# Fitting a nanobody to a MoaD/ThiS family protein

The site on this MoaD/ThiS family protein from Rhodospirillales poses a mixed chemical problem. Its strands expose leucines and aromatic rings, with histidines, a serine and backbone polar groups close by. A binder has to cover the greasy surface while offering hydrogen bonds to the polar atoms it takes away from water. All structures and outcomes here are computed, not measured.

Target: MASATVKLYASLSDYLPPGTKANAVKVLLPSDEATVEAILAQFNVPMEQCHLVLLNGLFIAPSHRADCTVADGDTVAAWPPVAGG

Starting nanobody: QVQLQESGGGLVQAGGSLRLSCAASGTLAGNHVEGWYRQAPGKERELVASIFVDGETYYADSVKGRFTISRDNAKNTVYLQMNSLKPEDTAVYYCAVEEVDVSDDFRVYEYWGQGTQVTVSS

Co-folded model of the target and the binder:
Amino acid sequence: MASATVKLYASLSDYLPPGTKANAVKVLLPSDEATVEAILAQFNVPMEQCHLVLLNGLFIAPSHRADCTVADGDTVAAWPPVAGG
Amino acid sequence: QVQLQESGGGLVQAGGSLRLSCAASGTLAGNHVEGWYRQAPGKERELVASIFVDGETYYADSVKGRFTISRDNAKNTVYLQMNSLKPEDTAVYYCAVEEVDVSDDFRVYEYWGQGTQVTVSS
């Protein structure tokens, strides 16, 4: 079973399962064509709240998230728009 | 450290245009996004537009088709061209940068300008 790690930071951590450690959850990949957008959608995160998204530390622009496939062992990290101070 | 300075705000009639500028000093890491936010009286600050490292842009639904974000990398400056302005666009506009340091456990740094007032009269 292929799997990836999803990290959700700041206010996005509210979409993680209760008891999640290190802002990270391992998810099973539903297919070898699973995309960054599809993986994030599993957590019901509003897409406009996924402002900065990295795949294995590399920035993925919003228009590419539906086309960028996630492989076994990949890490997807997402942050919301800054709240300001 | 990055410092941001906005300019270009002012008073304009409905239907008019303004161009905001955000000059940045300092060095940004490779994983960042630059954006414009606004806060109207009595409302929460909201994201208006973003420009990513590869030049891709994002716009809030309320400004799509009217506002255009752009970047001049040589001048280290981000612009917001605001056309067809409406009274509901009246707000303080803030330039901000969100930067992720992958080598520091994905730490996020926020940099904010001091804001520039835009007032749109009917």
């Amino acid at each position: 079973m292929a799997s990836a790690t999803v990290k959700l930071y700041a206010s996005l951590s509210d979409y993680l399962p209760p008891g999640t450690k290190a802002n990270a959850v391992k998810v099973l990949l539903p297919s070898d064509e699973a995309t960054v957008e599809a993986i994030l959608a599993q957590f019901n995160v509003p897409m406009e709240q996924c402002h900065l998204v990295l795949l294995n530390g590399l920035f993925i622009a919003p228009s590419h998230r539906a086309d960028c496939t996630v492989a076994d062992g990949d890490t997807v990290a997402a942050w919301p728009p800054v709240a300001g101070g | 450290q990055v410092q941001l300075q906005e300019s270009g705000g002012g008073l304009v009639q409905a239907g008019g245009s303004l161009r905001l500028s955000c000059a940045a000093s300092g060095t940004l890491a490779g994983n960042h996004v630059e954006g414009w936010y606004r806060q109207a009286p009595g409302k929460e600050r909201e994201l208006v537009a973003s420009i990513f490292v590869d030049g891709e842009t994002y716009y809030a639904d309320s400004v799509k088709g009217r506002f255009t974000i752009s970047r001049d990398n040589a001048k280290n400056t981000v612009y917001l061209q605001m056309n067809s302005l409406k009274p509901e666009d009246t707000a303080v506009y803030y330039c901000a940068v969100e930067e992720v340091d992958v080598s520091d456990d994905f730490r996020v740094y926020e940099y904010w300008g001091q804001g520039t007032q835009v007032t749109v009269s009917s």

Numbering is sequential along each chain and follows no antibody scheme. Every change is made in the binder, and each variant is compared with the baseline, the best design so far.

## 1. F52D, V102M, F106L

In CDR2, F52 lies against target H51, F59 and P62. In CDR3, V102 touches target G57, and F106 meets target L54 and W79. The variant is expected to be a weaker binder. It has no reliable pose, though losing two aromatic rings plausibly costs packing.

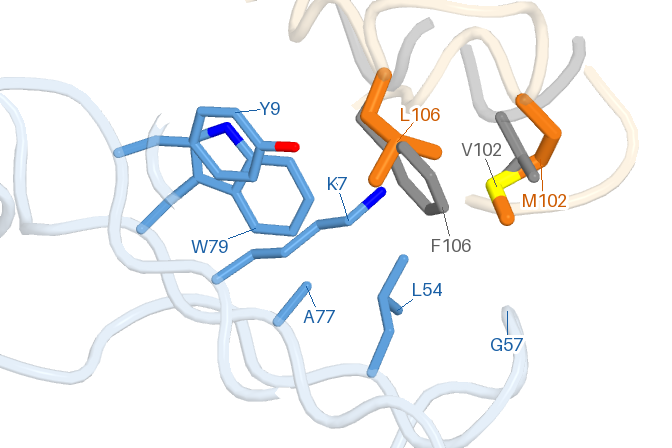
F106L and V102M near target L54, G57 and W79, with old side chains gray, new ones orange and target residues blue. In every panel, a dashed line is a polar contact in that particular model; the discussion ignores those that don't recur across predictions.

## 2. F52I, Y58L

F52 covers target H51, F59 and P62, while binder Y58 only grazes target E48. A weaker binder is expected, and its placement is uncertain. Isoleucine keeps position 52 hydrophobic, so shape may matter there, but Y58L could also be responsible.

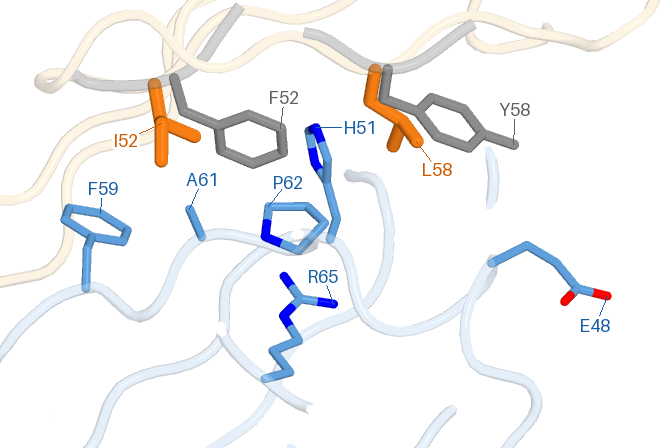
F52I and Y58L near target E48, H51, F59 and P62.

## 3. F52L, D54Y, V108L

Besides the F52 ring, this variant replaces D54, which brushes target F59, A61 and H64, and V108, which rests on target W79. It is expected to bind more weakly. Without a dependable pose, contacts cannot explain why.

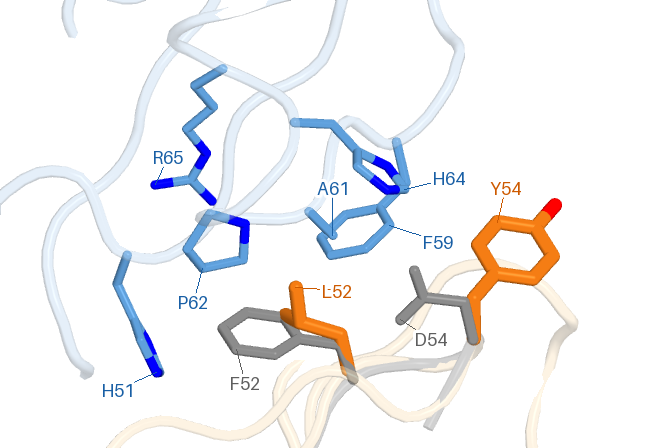
F52L and D54Y laid onto the baseline pose, near target H51, F59 and H64.

## 4. F52Y, V53P, D105G

F52 and V53 share target F59, while D105 has no lasting partner. The result is expected to be a much stronger binder, and all three changes enter the baseline.

Y52 hydrogen-bonds to the backbone of target H51 and lies against target A61 and P62. P53 keeps the contact with target F59, and G105 grazes target Y9. Binder N31 and V33 shift onto target F59, while S50 loses its hydrogen bond to target H51. The tyrosine hydroxyl may anchor the ring, proline may stiffen CDR2, and glycine may let CDR3 settle, but their contributions cannot be separated.

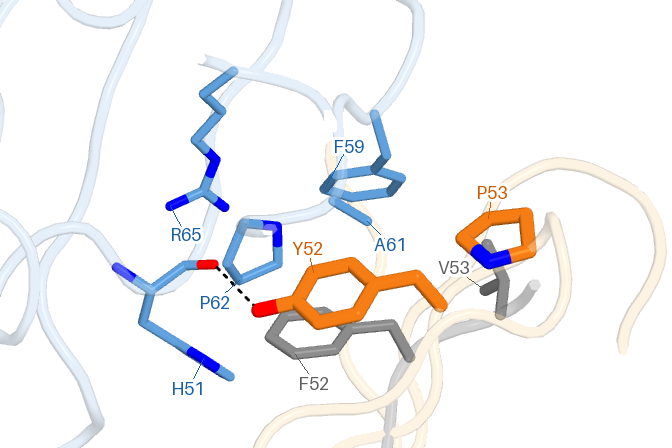
F52Y and V53P near target H51, F59, A61 and P62.

## 5. N31Y, F106V

In CDR1, N31 hydrogen-bonds to the backbone of target G57 and touches target F59. F106 now spans target K7, Y9, L54, A77 and W79. A much weaker binder is expected, with no clear pose. Tyrosine may be too large for asparagine's place, and valine too small for that broad patch.

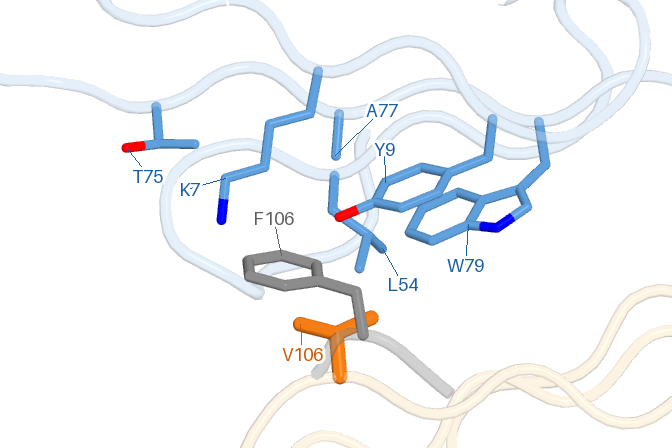
F106V near target K7, Y9, L54 and W79.

## 6. N31E, Y52V, D54E

All three old residues make hydrogen bonds: N31 and Y52 to the target backbone at G57 and H51, respectively, and D54 to target H64. The variant is expected to be a much weaker binder. It docks differently, with all three new residues against target W79, suggesting that the old ones help set the orientation.

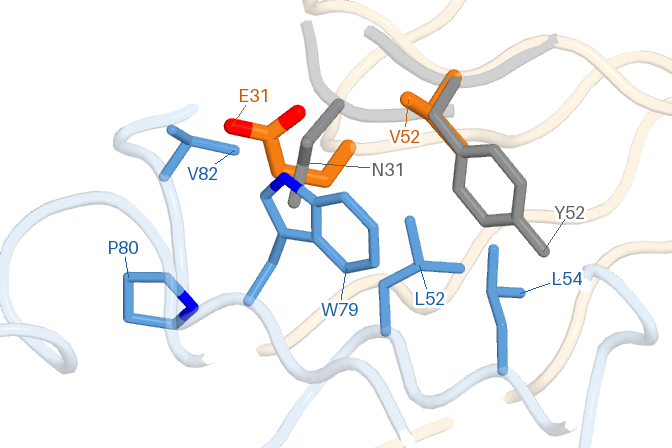
N31E and Y52V near target L52, W79 and V82, with the old binder laid onto the new pose.

## 7. S50M, Y52R

S50 lightly touches target H51, whose backbone accepts a hydrogen bond from Y52. Expected binding is much weaker, and no trustworthy pose emerges. Two long, flexible side chains, one of them charged, may fit poorly where a serine and a flat ring sit.

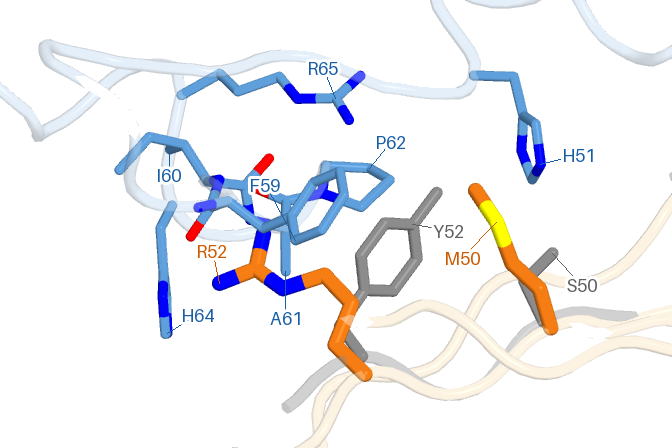
Y52R and S50M laid onto the baseline pose, near target H51, A61 and P62.

## 8. E56D, F106L

E56 hydrogen-bonds to target S63 and lies along target A61 and H64. F106 covers the patch around target W79. This pair is expected to give a weaker binder.

D56 still bonds to target S63 but loses target H64. L106 keeps target Y9 and W79 but loses K7, L54 and A77. Binder Q39 also loses a hydrogen bond to the backbone of target G85. Reduced reach at either changed position is a likely cause.

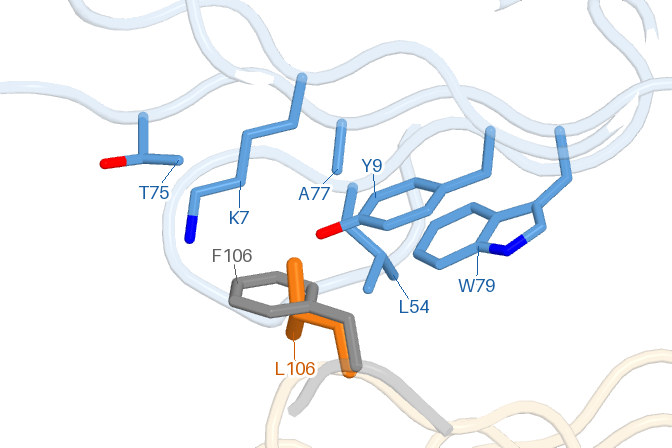
F106L near target K7, Y9, L54, A77 and W79.

## 9. H32V, F106Y

H32 in CDR1 skims target F59, and F106 contacts target K7, Y9, L54, A77 and W79. The variant is expected to be a stronger binder, and both changes carry forward.

Each new residue keeps its predecessor's contacts. Nearby, binder N31 gains packing with target L58 and a hydrogen bond to the backbone of target F59. V32 may help position its neighbor, and Y106 may suit a partly exposed patch, but neither is tested alone.

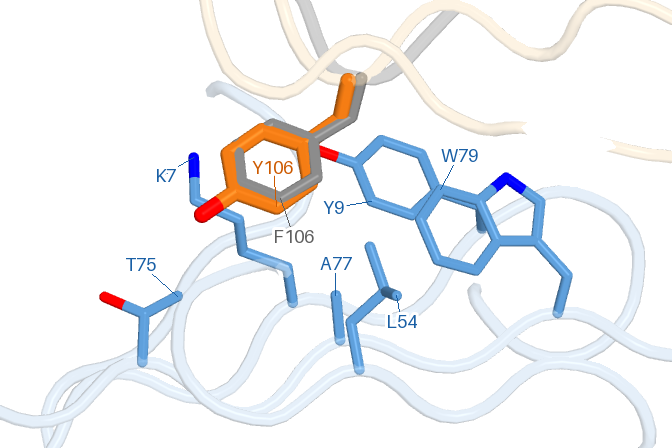
F106Y near target K7, Y9, L54, A77 and W79.

## 10. V32H, E98L, D104R

V32 grazes target F59. In CDR3, E98 hydrogen-bonds to target H51 and touches target L52, while D104 has no stable contact. A much weaker binder is expected.

L98 packs more widely, against target H51, L52, W79 and V82, but its side chain cannot hydrogen-bond. R104 finds no partner, and binder N31 loses target L58. The added hydrophobic contact apparently fails to repay the losses.

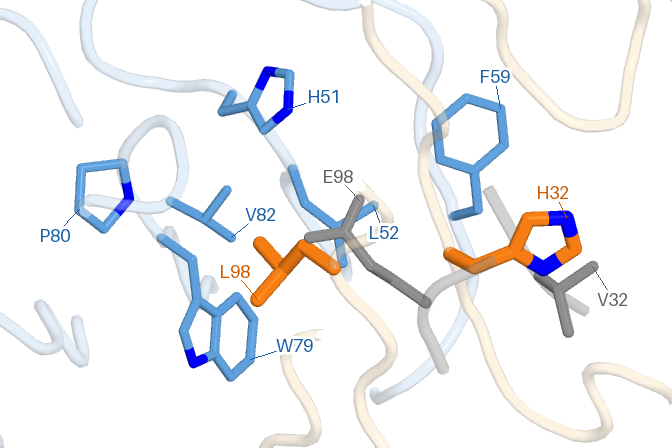
E98L and V32H near target H51, L52, F59 and W79.

## 11. D54N, E98L

D54 and E98 hydrogen-bond to target H64 and H51, respectively. This variant is expected to bind much more weakly. Both bonds disappear, and binder N31 leaves target L58 and F59 for L54. The carboxylates probably suit these histidines, which can donate hydrogen bonds and sometimes carry positive charge.

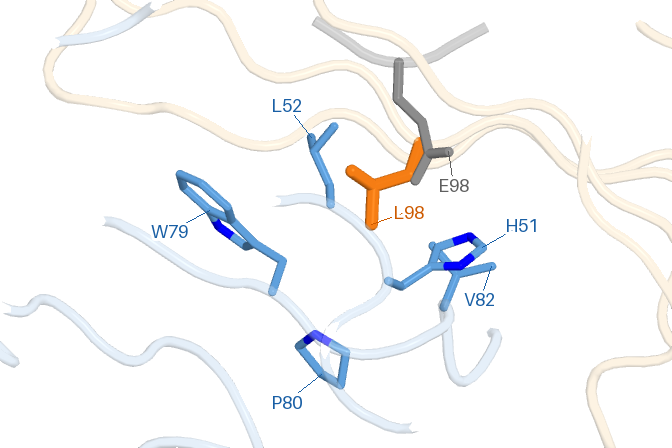
E98L near target H51, L52 and V82.

## 12. D54N, E98L, V108A

The same two histidine partners change, along with V108, which rests on target W79. The variant is expected to bind about as well as the baseline, which stays in place.

Comparison with variant 11 isolates V108A as offsetting a large loss, although both histidine bonds remain absent. A108 hardly reaches target W79, and L98 now packs there. Alanine may make room for leucine, but L98 also reaches that ring in variant 10, so this contact is an incomplete explanation.

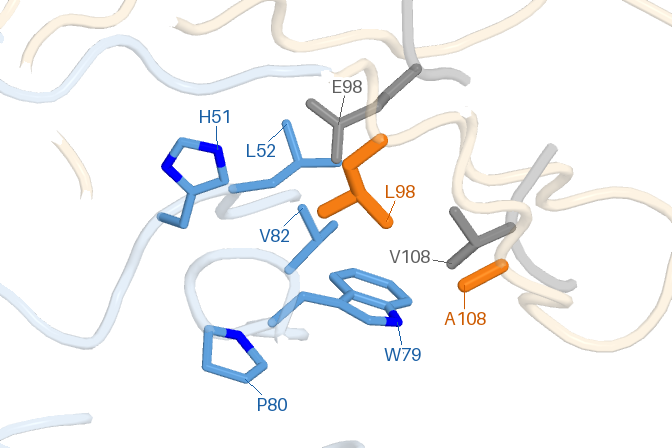
E98L and V108A near target L52, W79 and V82.

## 13. V32H, E98L

V32 brushes target F59, and E98 engages target H51 and L52. The expectation is a much weaker binder. L98 touches target L52 and V82 without the histidine bond, and binder N31 loses packing against target L58 and F59. These losses may be the cause, and D104R is evidently not needed for a drop like that of variant 10.

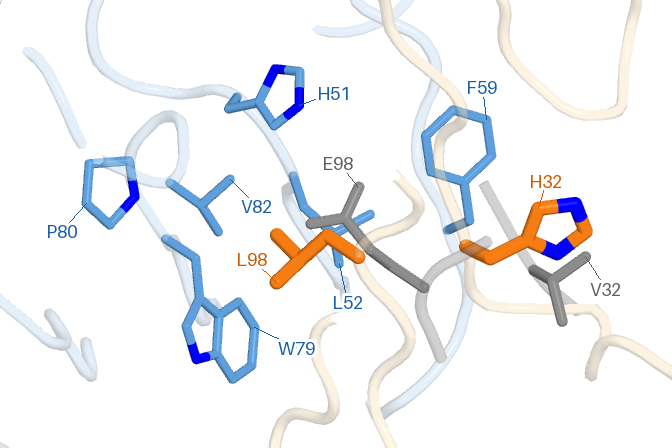
E98L and V32H near target H51, L52, F59 and V82.

## 14. V32H, D54N, D104R

V32 skims target F59, D54 bonds to target H64, and D104 has no regular partner. Together the changes are expected to make a much weaker binder. N54 lacks the hydrogen bond, and neither H32 nor R104 holds a contact. Binder N31 loses target L58, as in every variant that restores H32, suggesting that valine acts through the shape of CDR1.

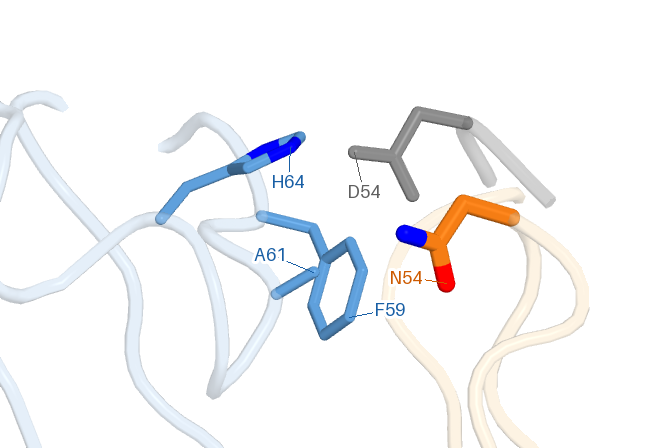
D54N near target F59, A61 and H64.

## 15. N31L, E56Q, V100L

N31 bonds to the backbone of target G57 and F59, E56 bonds to target S63, and V100 nestles among target L54, F59 and W79. Binding is expected to be much weaker, and the pose is unresolved. L31 cannot make asparagine's side-chain hydrogen bonds, and L100 may crowd its site.

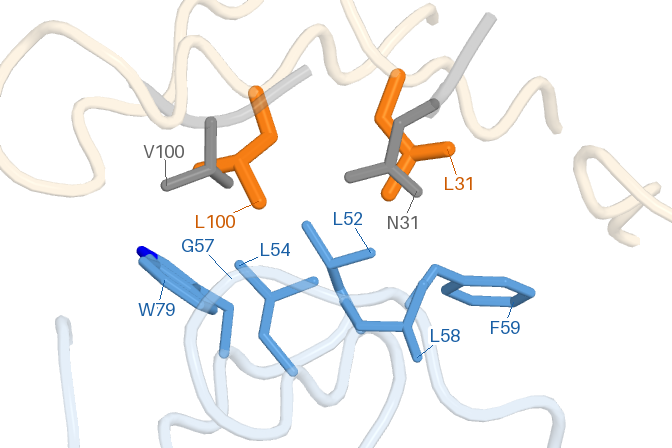
V100L and N31L near target L54, G57, F59 and W79.

## 16. N31M, E56L, E98Q

N31 bonds to the target backbone, E56 to target S63, and E98 to target H51. This variant is expected to be a much weaker binder. No reliable placement is found, perhaps because polar contacts in all three CDRs are disturbed at once.

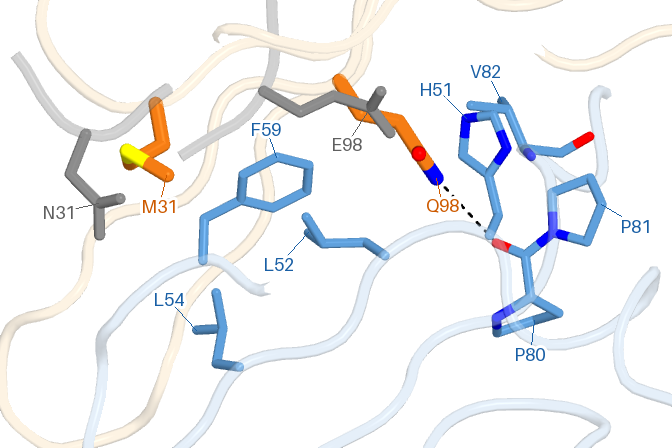
E98Q and N31M near target H51, L52 and F59.

## 17. G30I, D54N

G30 in CDR1 has no persistent contact, while D54 bonds to target H64. A weaker binder is expected. I30 gains no partner, and N54 only brushes target A61 and H64. The lost hydrogen bond is a plausible cause, though replacing glycine could also strain the loop.

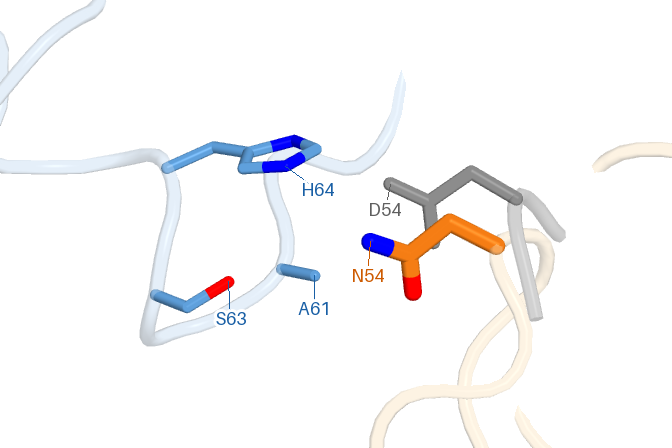
D54N near target A61, S63 and H64.

## What this target wants from a binder

The best design is variant 9, carrying H32V, F52Y, V53P, D105G and F106Y. It is expected to be a much stronger binder than the start, with moderate confidence in its modelled interface.

Final nanobody: QVQLQESGGGLVQAGGSLRLSCAASGTLAGNVVEGWYRQAPGKERELVASIYPDGETYYADSVKGRFTISRDNAKNTVYLQMNSLKPEDTAVYYCAVEEVDVSDGYRVYEYWGQGTQVTVSS

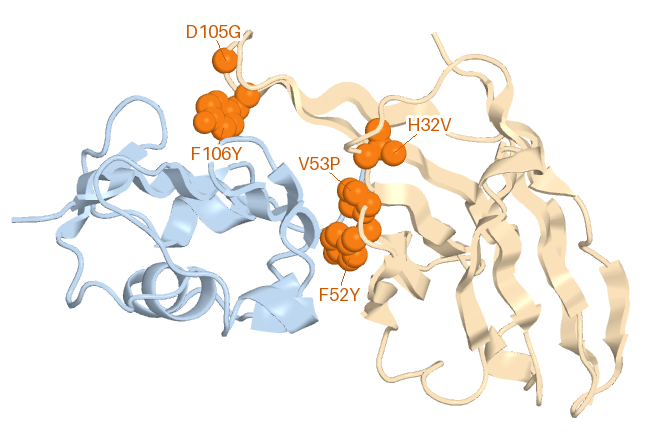
The final complex, with the target pale blue, the binder pale orange and side chains that differ from the start as orange spheres.

The predictions favor aromatic rings at binder positions 52 and 106, with tyrosine at both in the best design. One reaches the backbone of target H51, and the other covers the patch around target W79. Compact hydrophobic residues fill in between, with V33, P53 and V100 against target F59. Framework Y37, L47 and W112 cover the target loop at P81 and V82.

Around this packing, the predictions favor specific polar partners: N31 for the target backbone, possibly helped by V32, and acidic D54, E56 and E98 for target H64, S63 and H51, respectively.

They disfavor non-aromatic residues at binder positions 52 and 106, replacing N31, and restoring H32. Giving up the acids that face the histidines is also disfavored, and only breaks even when V108A accompanies D54N and E98L. Because the changes come in groups, these preferences for single positions remain inferences.